# Reshaping a minibinder against a Bacillota nitroreductase

The target is a nitroreductase family protein from Bacillota. Its binding site combines helices, a little strand and several loops, with aromatic and charged side chains among them.

Target sequence: MDLYTAINQRHTIRDFQDKEVPTDVLHRILNAGLKAPTNDHMRNWEFIVITDPVEKAKIISKIPKKISKKQVEDFLERCQMSDTSQRAMYMDAVPKQYQMLYYSSALVLPLFRQDTPLLKPKTLSDLNAFASIWCCIDHILLAATAEGLGVALRIPFDKEIKYLKEVLGHPDNYFMPCYLSIGYPVENASLYKQHEFDIKEKLHINRW

Starting binder, 65 residues: DVVEELLENLLKFAKNDEEREEAKEAAEEFKELLEEYGDKMTDEDIKRAARYTMMRFLGWAPIWQ

Predicted structure:
Amino acid sequence: MDLYTAINQRHTIRDFQDKEVPTDVLHRILNAGLKAPTNDHMRNWEFIVITDPVEKAKIISKIPKKISKKQVEDFLERCQMSDTSQRAMYMDAVPKQYQMLYYSSALVLPLFRQDTPLLKPKTLSDLNAFASIWCCIDHILLAATAEGLGVALRIPFDKEIKYLKEVLGHPDNYFMPCYLSIGYPVENASLYKQHEFDIKEKLHINRW
Amino acid sequence: DVVEELLENLLKFAKNDEEREEAKEAAEEFKELLEEYGDKMTDEDIKRAARYTMMRFLGWAPIWQ
């Protein structure tokens, strides 16, 4: 697949077929992630891959399992969300936060080394490792798209982070930026029109 | 008052006394955010911050597309 075709087609998929992703396909996608730029070529990145359903349920047990459409409707009214497209995305995506991870073919947990406090940087370059892992993740998203796969992600909250440190056993200086769920999209997977922007609307020459 | 409105919404989601205390803490953090940065925030920015506060309380991750 052409690079710009993959960029244009990449979108979040939360509904997966009950179909295994071959190990060689998964490794190609993760190897593409390893090609991402990083500070000083360090690539202090690790990946935990979960395929066993019992282990998946254990790993994601702190995520709300059942969220009704009624709960989401009430939430959206309380938020005073008026954008119809944004409301439709929330109505579809919020109830799927647990299932998109559980029913994926592979649950991938990227980890990156951070030796200085992640949430209290002293300088911008203290965030180089965080920036680098997200370059890696975006390469994974594009490579998955090129392989005909879908990916969803979730950023863990503090209660999830604390729990995951205990159950995964990773070192104190390694952090998980998100869960990645990878699988073959169902034929009727939800697609939402994204807002289109022209670079001219966001471009500044020589100053703000 | 947007802080009072947020607290009322959070208290409606709370299921027990522990969550009611968490709701009060979340509303106080939101108040501190507005006191420090509110002069630089649009109405839409304030709505977004309140939405994210509610989502954190519910354990609902922000939606990525």

None of these binders has been made or assayed, so every structure and outcome is computed. Each variant is built on the running best, and its substitutions carry forward only if it takes the lead.

## The binder's C-terminal loop

Problem. Binder G59 hydrogen-bonds through its backbone to target R154, and binder W64 rests against target W134, L153 and I155. Where does G59N with W64Q land relative to the starting design?

Solution. Below it, by prediction. N59 adds hydrogen bonds to target K62 and E160, but Q64 loses target W134 and I155. The new polar bonds probably cannot repay the loss of a large hydrophobic ring.

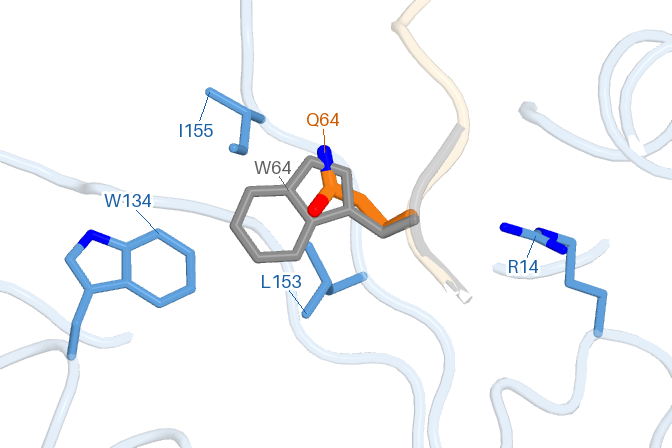
W64Q beside target W134, L153 and I155, with the old side chain gray, the new one orange and target residues blue. Here and below, any dashes link polar atoms that lie close in one sampled model; the discussion ignores those that don't recur across predictions.

Problem. In the same loop, binder A61 touches target R154, and binder I63 meets target Y90, A93 and V94. Do A61Q and I63L improve recognition?

Solution. No, predicted recognition is about the same. Q61 reaches target I155 and F157, and L63 adds target M89, while binder Q65 loses its hydrogen bond to target R14. Extra contacts need not bring a gain.

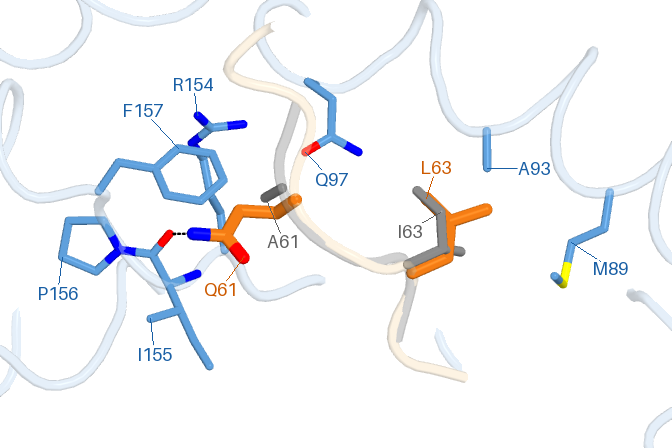
I63L and A61Q near target M89, A93, R154, I155 and F157.

Problem. Binder G59 has no side chain to offer, and the terminal Q65 hydrogen-bonds to target R10, R14 and Q194 and touches M89. Can we order G59F with Q65D without fear of losing binding?

Solution. Yes, binding is predicted to improve, and both carry forward. F59 spreads across target K62, P64, F157, K159 and E160. D65 gives up target R14 and M89 but pairs backbones with T12. The newly covered surface plausibly helps, as may an acid near arginines, though neither substitution is isolated.

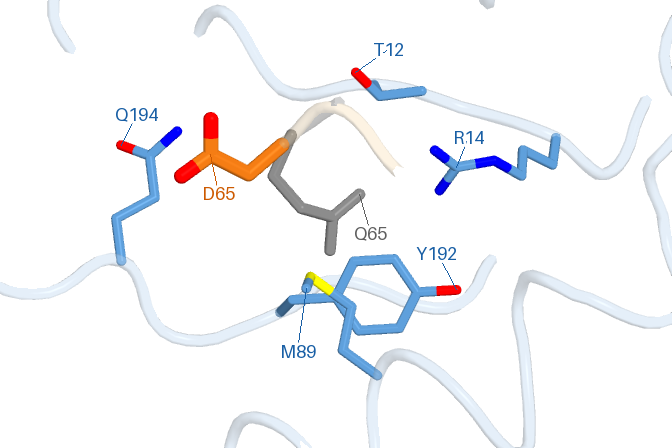
Q65D among target T12, R14, M89 and Q194.

## Helix contacts and the start of the loop

Problem. On binder helix 3, K47 grazes target Q80, and R51 lies against target F75, C79 and M81. Are K47R and R51M likely to make the binder stickier?

Solution. No, it is predicted to be far less sticky. R47 settles against target Q80, and M51 keeps the arginine's partners. Binder M54 loses target C79 and binder A61 loses a bond to target Q97, but this hardly explains so large a drop.

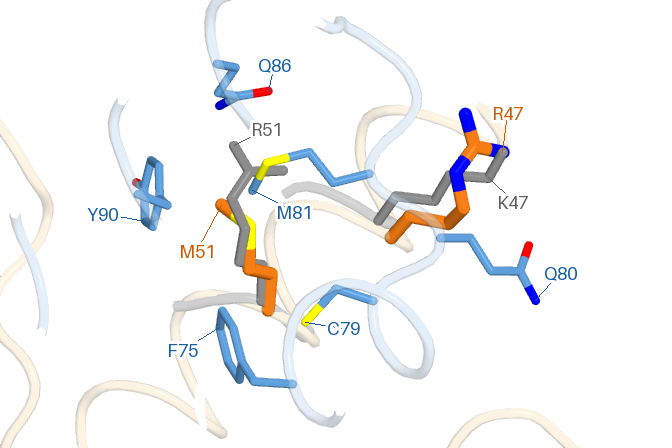
R51M and K47R beside target F75, C79, Q80 and M81.

Problem. On helix 1, binder N9 hydrogen-bonds to target R78, while loop residue F59 covers the patch around target P64. How do N9D and F59Y alter the interaction?

Solution. The modelled interaction is diminished. D9 forms a salt bridge with target R78, but Y59 loses target K62 and E160, and binder F13 and M54 each lose a contact. The hydroxyl may fit poorly, or the acid may unsettle the helices.

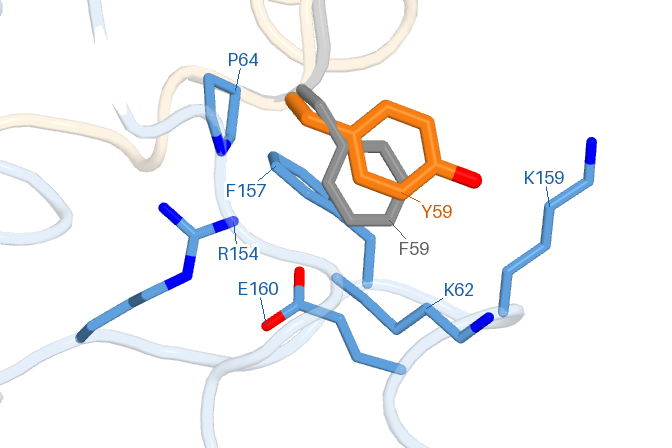
F59Y near target K62, P64, F157, K159 and E160.

Problem. Next to binder F59, W60 nestles among target I67, Q71, V72, F75 and V94. Where does F59G with W60F land relative to the running best?

Solution. It is predicted to land below. G59 only skims the target, without the backbone bond to R154, and F60 loses target Q71 and V72. Stripping away the ring at 59 is a likely cost, although both side chains shrink at once.

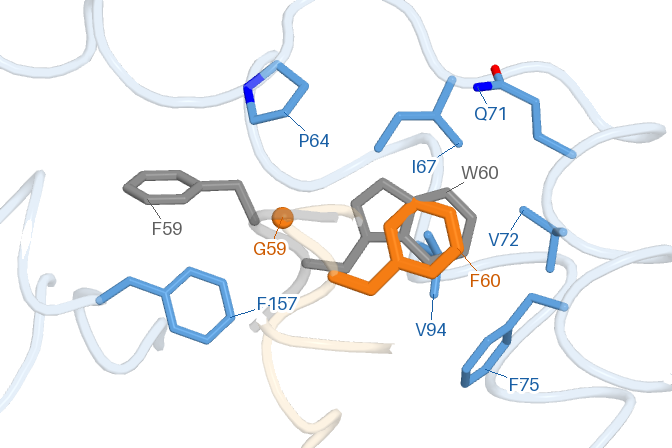
W60F and F59G near target P64, I67, Q71, V72 and F75.

Problem. On helix 1, binder K12 sits against the similarly charged target R78. In the loop, binder A61 touches target R154 and bonds through its backbone to Q97. Do K12F and A61G improve recognition?

Solution. Yes, predicted recognition improves, and both join the running best. F12 lies against target D74 and R78, plausibly replacing repulsion with a ring that suits arginine. G61 makes little contact, but its flexibility may be what lets binder P62 reach target I155 and F157.

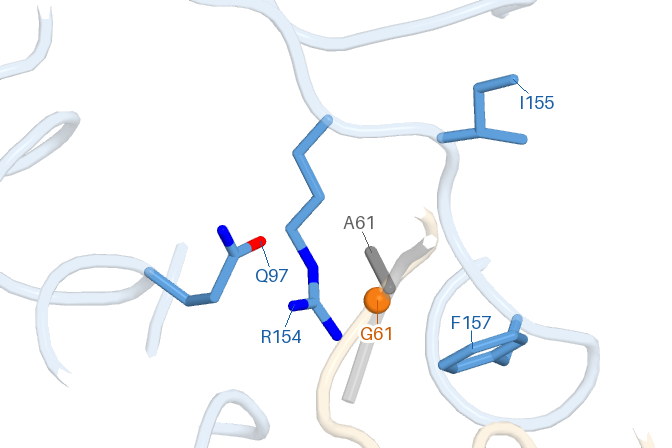
A61G beside target Q97, R154, I155 and F157.

Problem. Binder K47 still only grazes target Q80, and binder W60 occupies the pocket by target F75. Can we order K47R with W60F without losing binding?

Solution. Yes, predicted binding holds about steady. R47 finds no lasting partner, and F60 keeps the pocket contacts except target V72. A smaller aromatic seems adequate, which points toward F59G as the cause of the earlier loss with W60F.

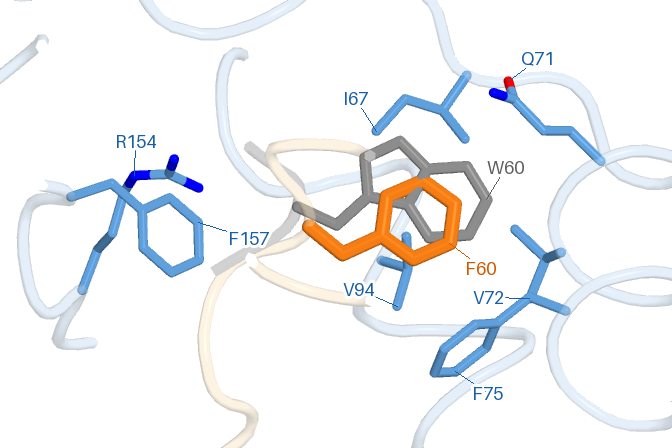
W60F among target I67, Q71, V72, F75 and V94.

## Around target R78, W134 and F157

Problem. Binder N9 hydrogen-bonds to target R78, and binder W64 contacts target W134, L153 and I155. Are N9E and W64F likely to make the binder stickier?

Solution. No, the prediction is far less sticky. E9 forms a salt bridge with target R78, F64 loses target W134, and binder L58 loses target F75. Both replacements for W64 miss W134, suggesting that tryptophan's reach matters. Both acids at 9 also accompany losses, however, so the blame may be shared.

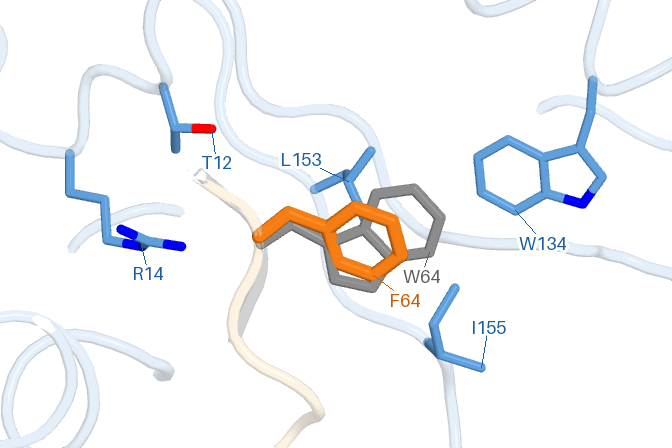
W64F beside target W134, L153 and I155.

Problem. On helix 3, binder R56 leans on target F157, while loop residue W60 fills its pocket by target F75. How do R56E and W60F alter the interaction?

Solution. The predicted interaction is essentially unaltered. E56 keeps target F157 despite nearing the negative D158, and F60 retains target I67, F75 and V94. Position 56 probably contributes through its carbon chain more than its charge.

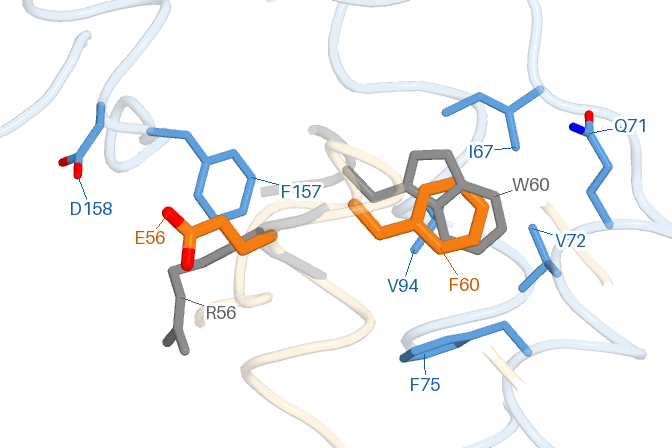
W60F and R56E near target I67, F75, V94, F157 and D158.

## The target helices bearing F75 and Y90

Problem. Binder F12 covers target D74 and R78, M55 on helix 3 touches target F75 and Y90, and loop residue I63 meets target M89, Y90, A93 and V94. Where does the F12K, M55Q, I63P variant land?

Solution. Far below the running best, by prediction. K12 again faces the positive target R78, Q55 hydrogen-bonds to target Y90, and P63 loses target V94. Binder F13 and P62 also lose contacts. Renewed repulsion and a polar group between aromatic rings are both plausible costs.

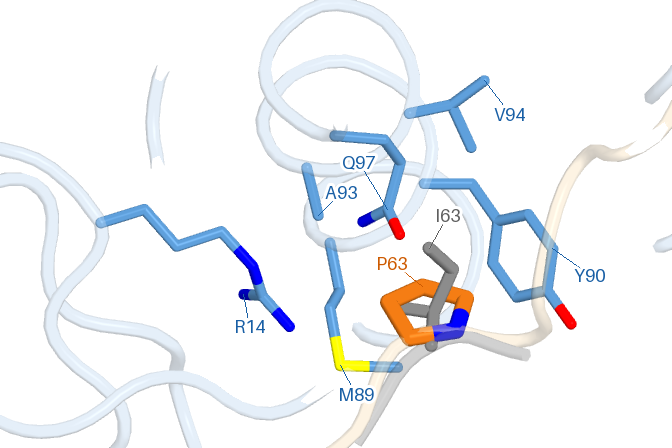
I63P beside target M89, Y90, A93 and V94.

Problem. On helix 3, binder R51 touches target F75, C79 and M81, and binder R56 touches target F157. Do R51M and R56E improve recognition?

Solution. No, predicted recognition is unaffected. M51 keeps target F75 and C79, and E56 keeps target F157, so neither positive charge seems essential. Since R51M and K47R are each tolerated in other company, their joint drop remains unexplained.

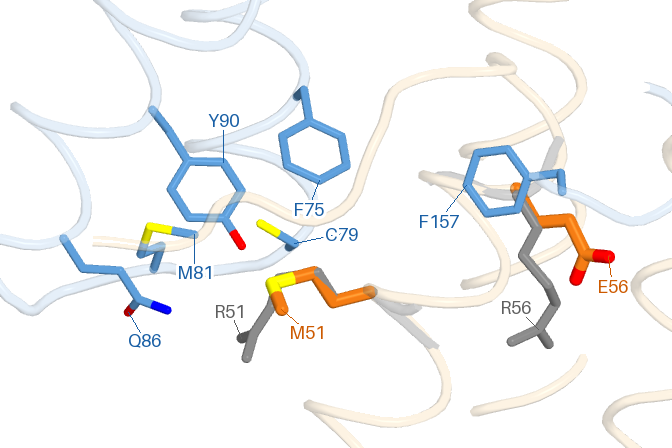
R51M and R56E near target F75, C79, M81 and F157.

Problem. Binder M55 bridges target F75 and Y90, and binder I63 lies along target M89, Y90, A93 and V94. Can we order M55A with I63P without losing binding?

Solution. No, binding is expected to drop. A55 no longer reaches target Y90, P63 loses target V94, and binder R51 and P62 shed contacts. Position 55 may need a long nonpolar side chain, though both of its replacements come paired with I63P.

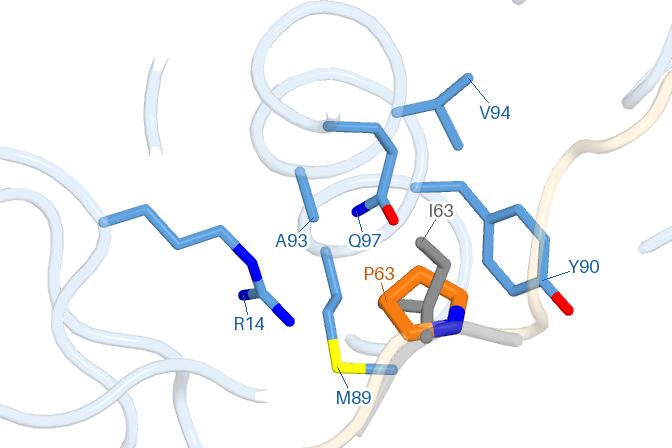
I63P near target M89, Y90, A93 and V94.

Problem. On helix 1, binder E5 only brushes target Q80, and loop residue P62 rests against target I155 and F157. Are E5R and P62I likely to make the binder stickier?

Solution. No, predicted stickiness hardly changes. R5 stays just as peripheral, which may be why reversing the charge matters little. I62 keeps target F157 but loses I155.

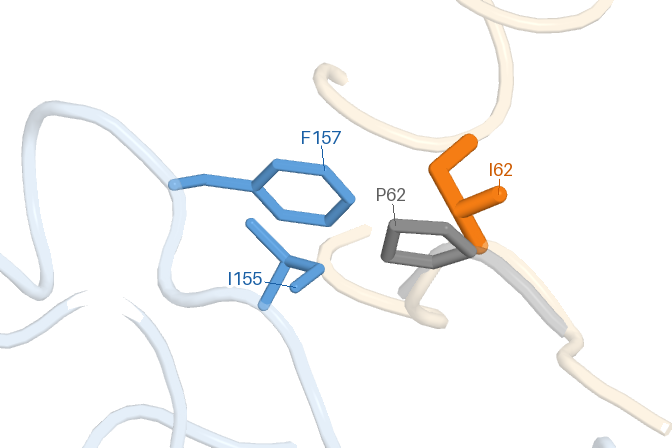
P62I beside target I155 and F157.

Problem. Binder R51 meets target F75, C79 and M81, binder R56 meets target F157, and binder I63 meets the target helix bearing Y90. How do R51M, R56E and I63P together alter the interaction?

Solution. The predicted interaction is enhanced, and all three carry forward. M51 and E56 sit as they did when paired alone, and P63 touches target M89, Y90 and A93. Because that pair was neutral, proline makes the difference in this setting. The contacts, which dwindle, do not explain why, but proline may stiffen the loop in a useful shape. This also makes M55's replacement a likelier cost in the earlier I63P variants.

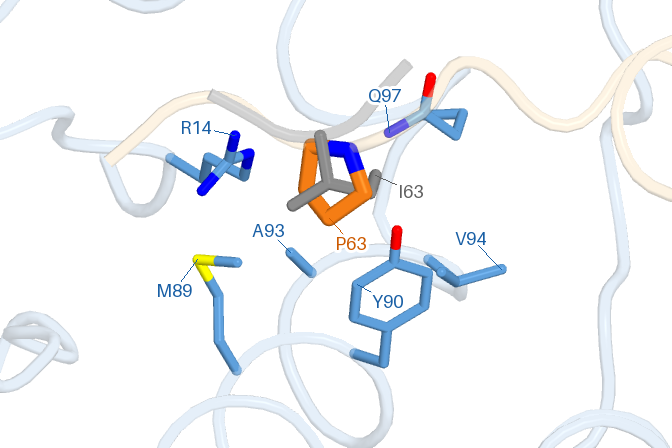
I63P alongside target M89, Y90, A93 and V94.

Problem. On helix 3, binder K47 skims target C79 and Q80, and loop residue P62 now only brushes target Y90 and F157. Where does K47L with P62R land relative to the running best?

Solution. Far below it, by prediction. L47 and R62 also make only glancing contact, so the contacts do not explain the fall. Losing proline's rigidity alone seems insufficient, since P62I was tolerated earlier, but a bulky charge may disturb the loop.

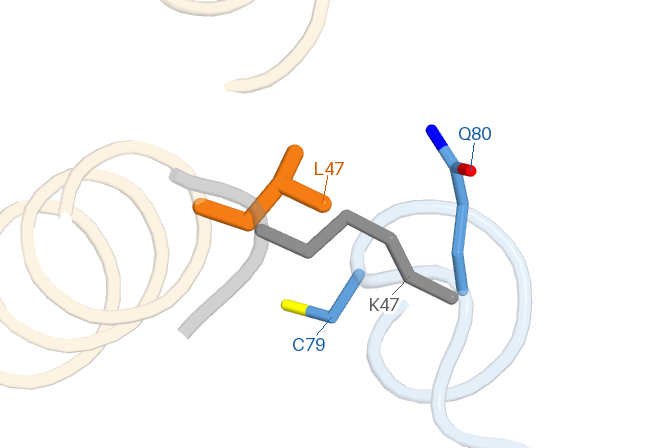
K47L beside target C79 and Q80.

## The interface as a whole

The overall best design carries K12F, R51M, R56E, G59F, A61G, I63P and Q65D. It is predicted to bind far better than the start, with a confidently modelled interface.

Final sequence: DVVEELLENLLFFAKNDEEREEAKEAAEEFKELLEEYGDKMTDEDIKRAAMYTMMEFLFWGPPWD

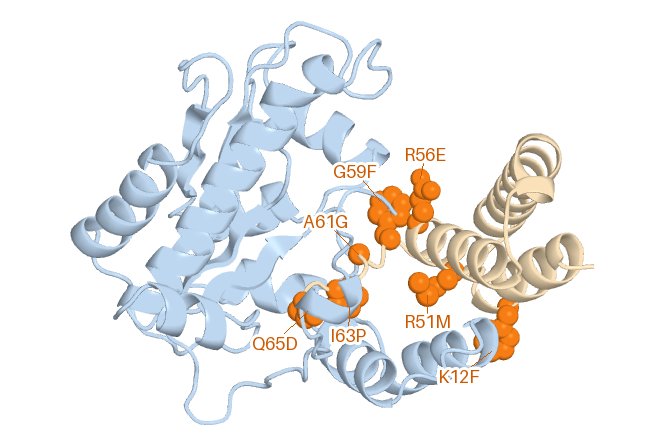
The final complex, with the target pale blue, the binder pale orange and side chains that differ from the start as orange spheres.

The predictions favor a binder whose helices cover target F75, C79 and Y90 with nonpolar side chains, notably M55, supported by M51, M54 and L58. Beside target R78, they favor neutral N9 and aromatic F12. In the binder's loop, they favor phenylalanine at 59 over target P64, an aromatic at 60 in the pocket by target I67, and tryptophan at 64 reaching target W134. Glycine at 61 and proline at 63 seem to suit the loop's shape, while the backbone of binder residues 64 and 65 anchors to target R10, T12, R14 and Q194. Binder positions 5 and 56 tolerate either charge.

The predictions argue against lysine at 12, acids at 9, a small or polar residue at 55, shrinking 59 or 64, and combining leucine at 47 with arginine at 62. These lessons come from grouped substitutions, so each is an inference.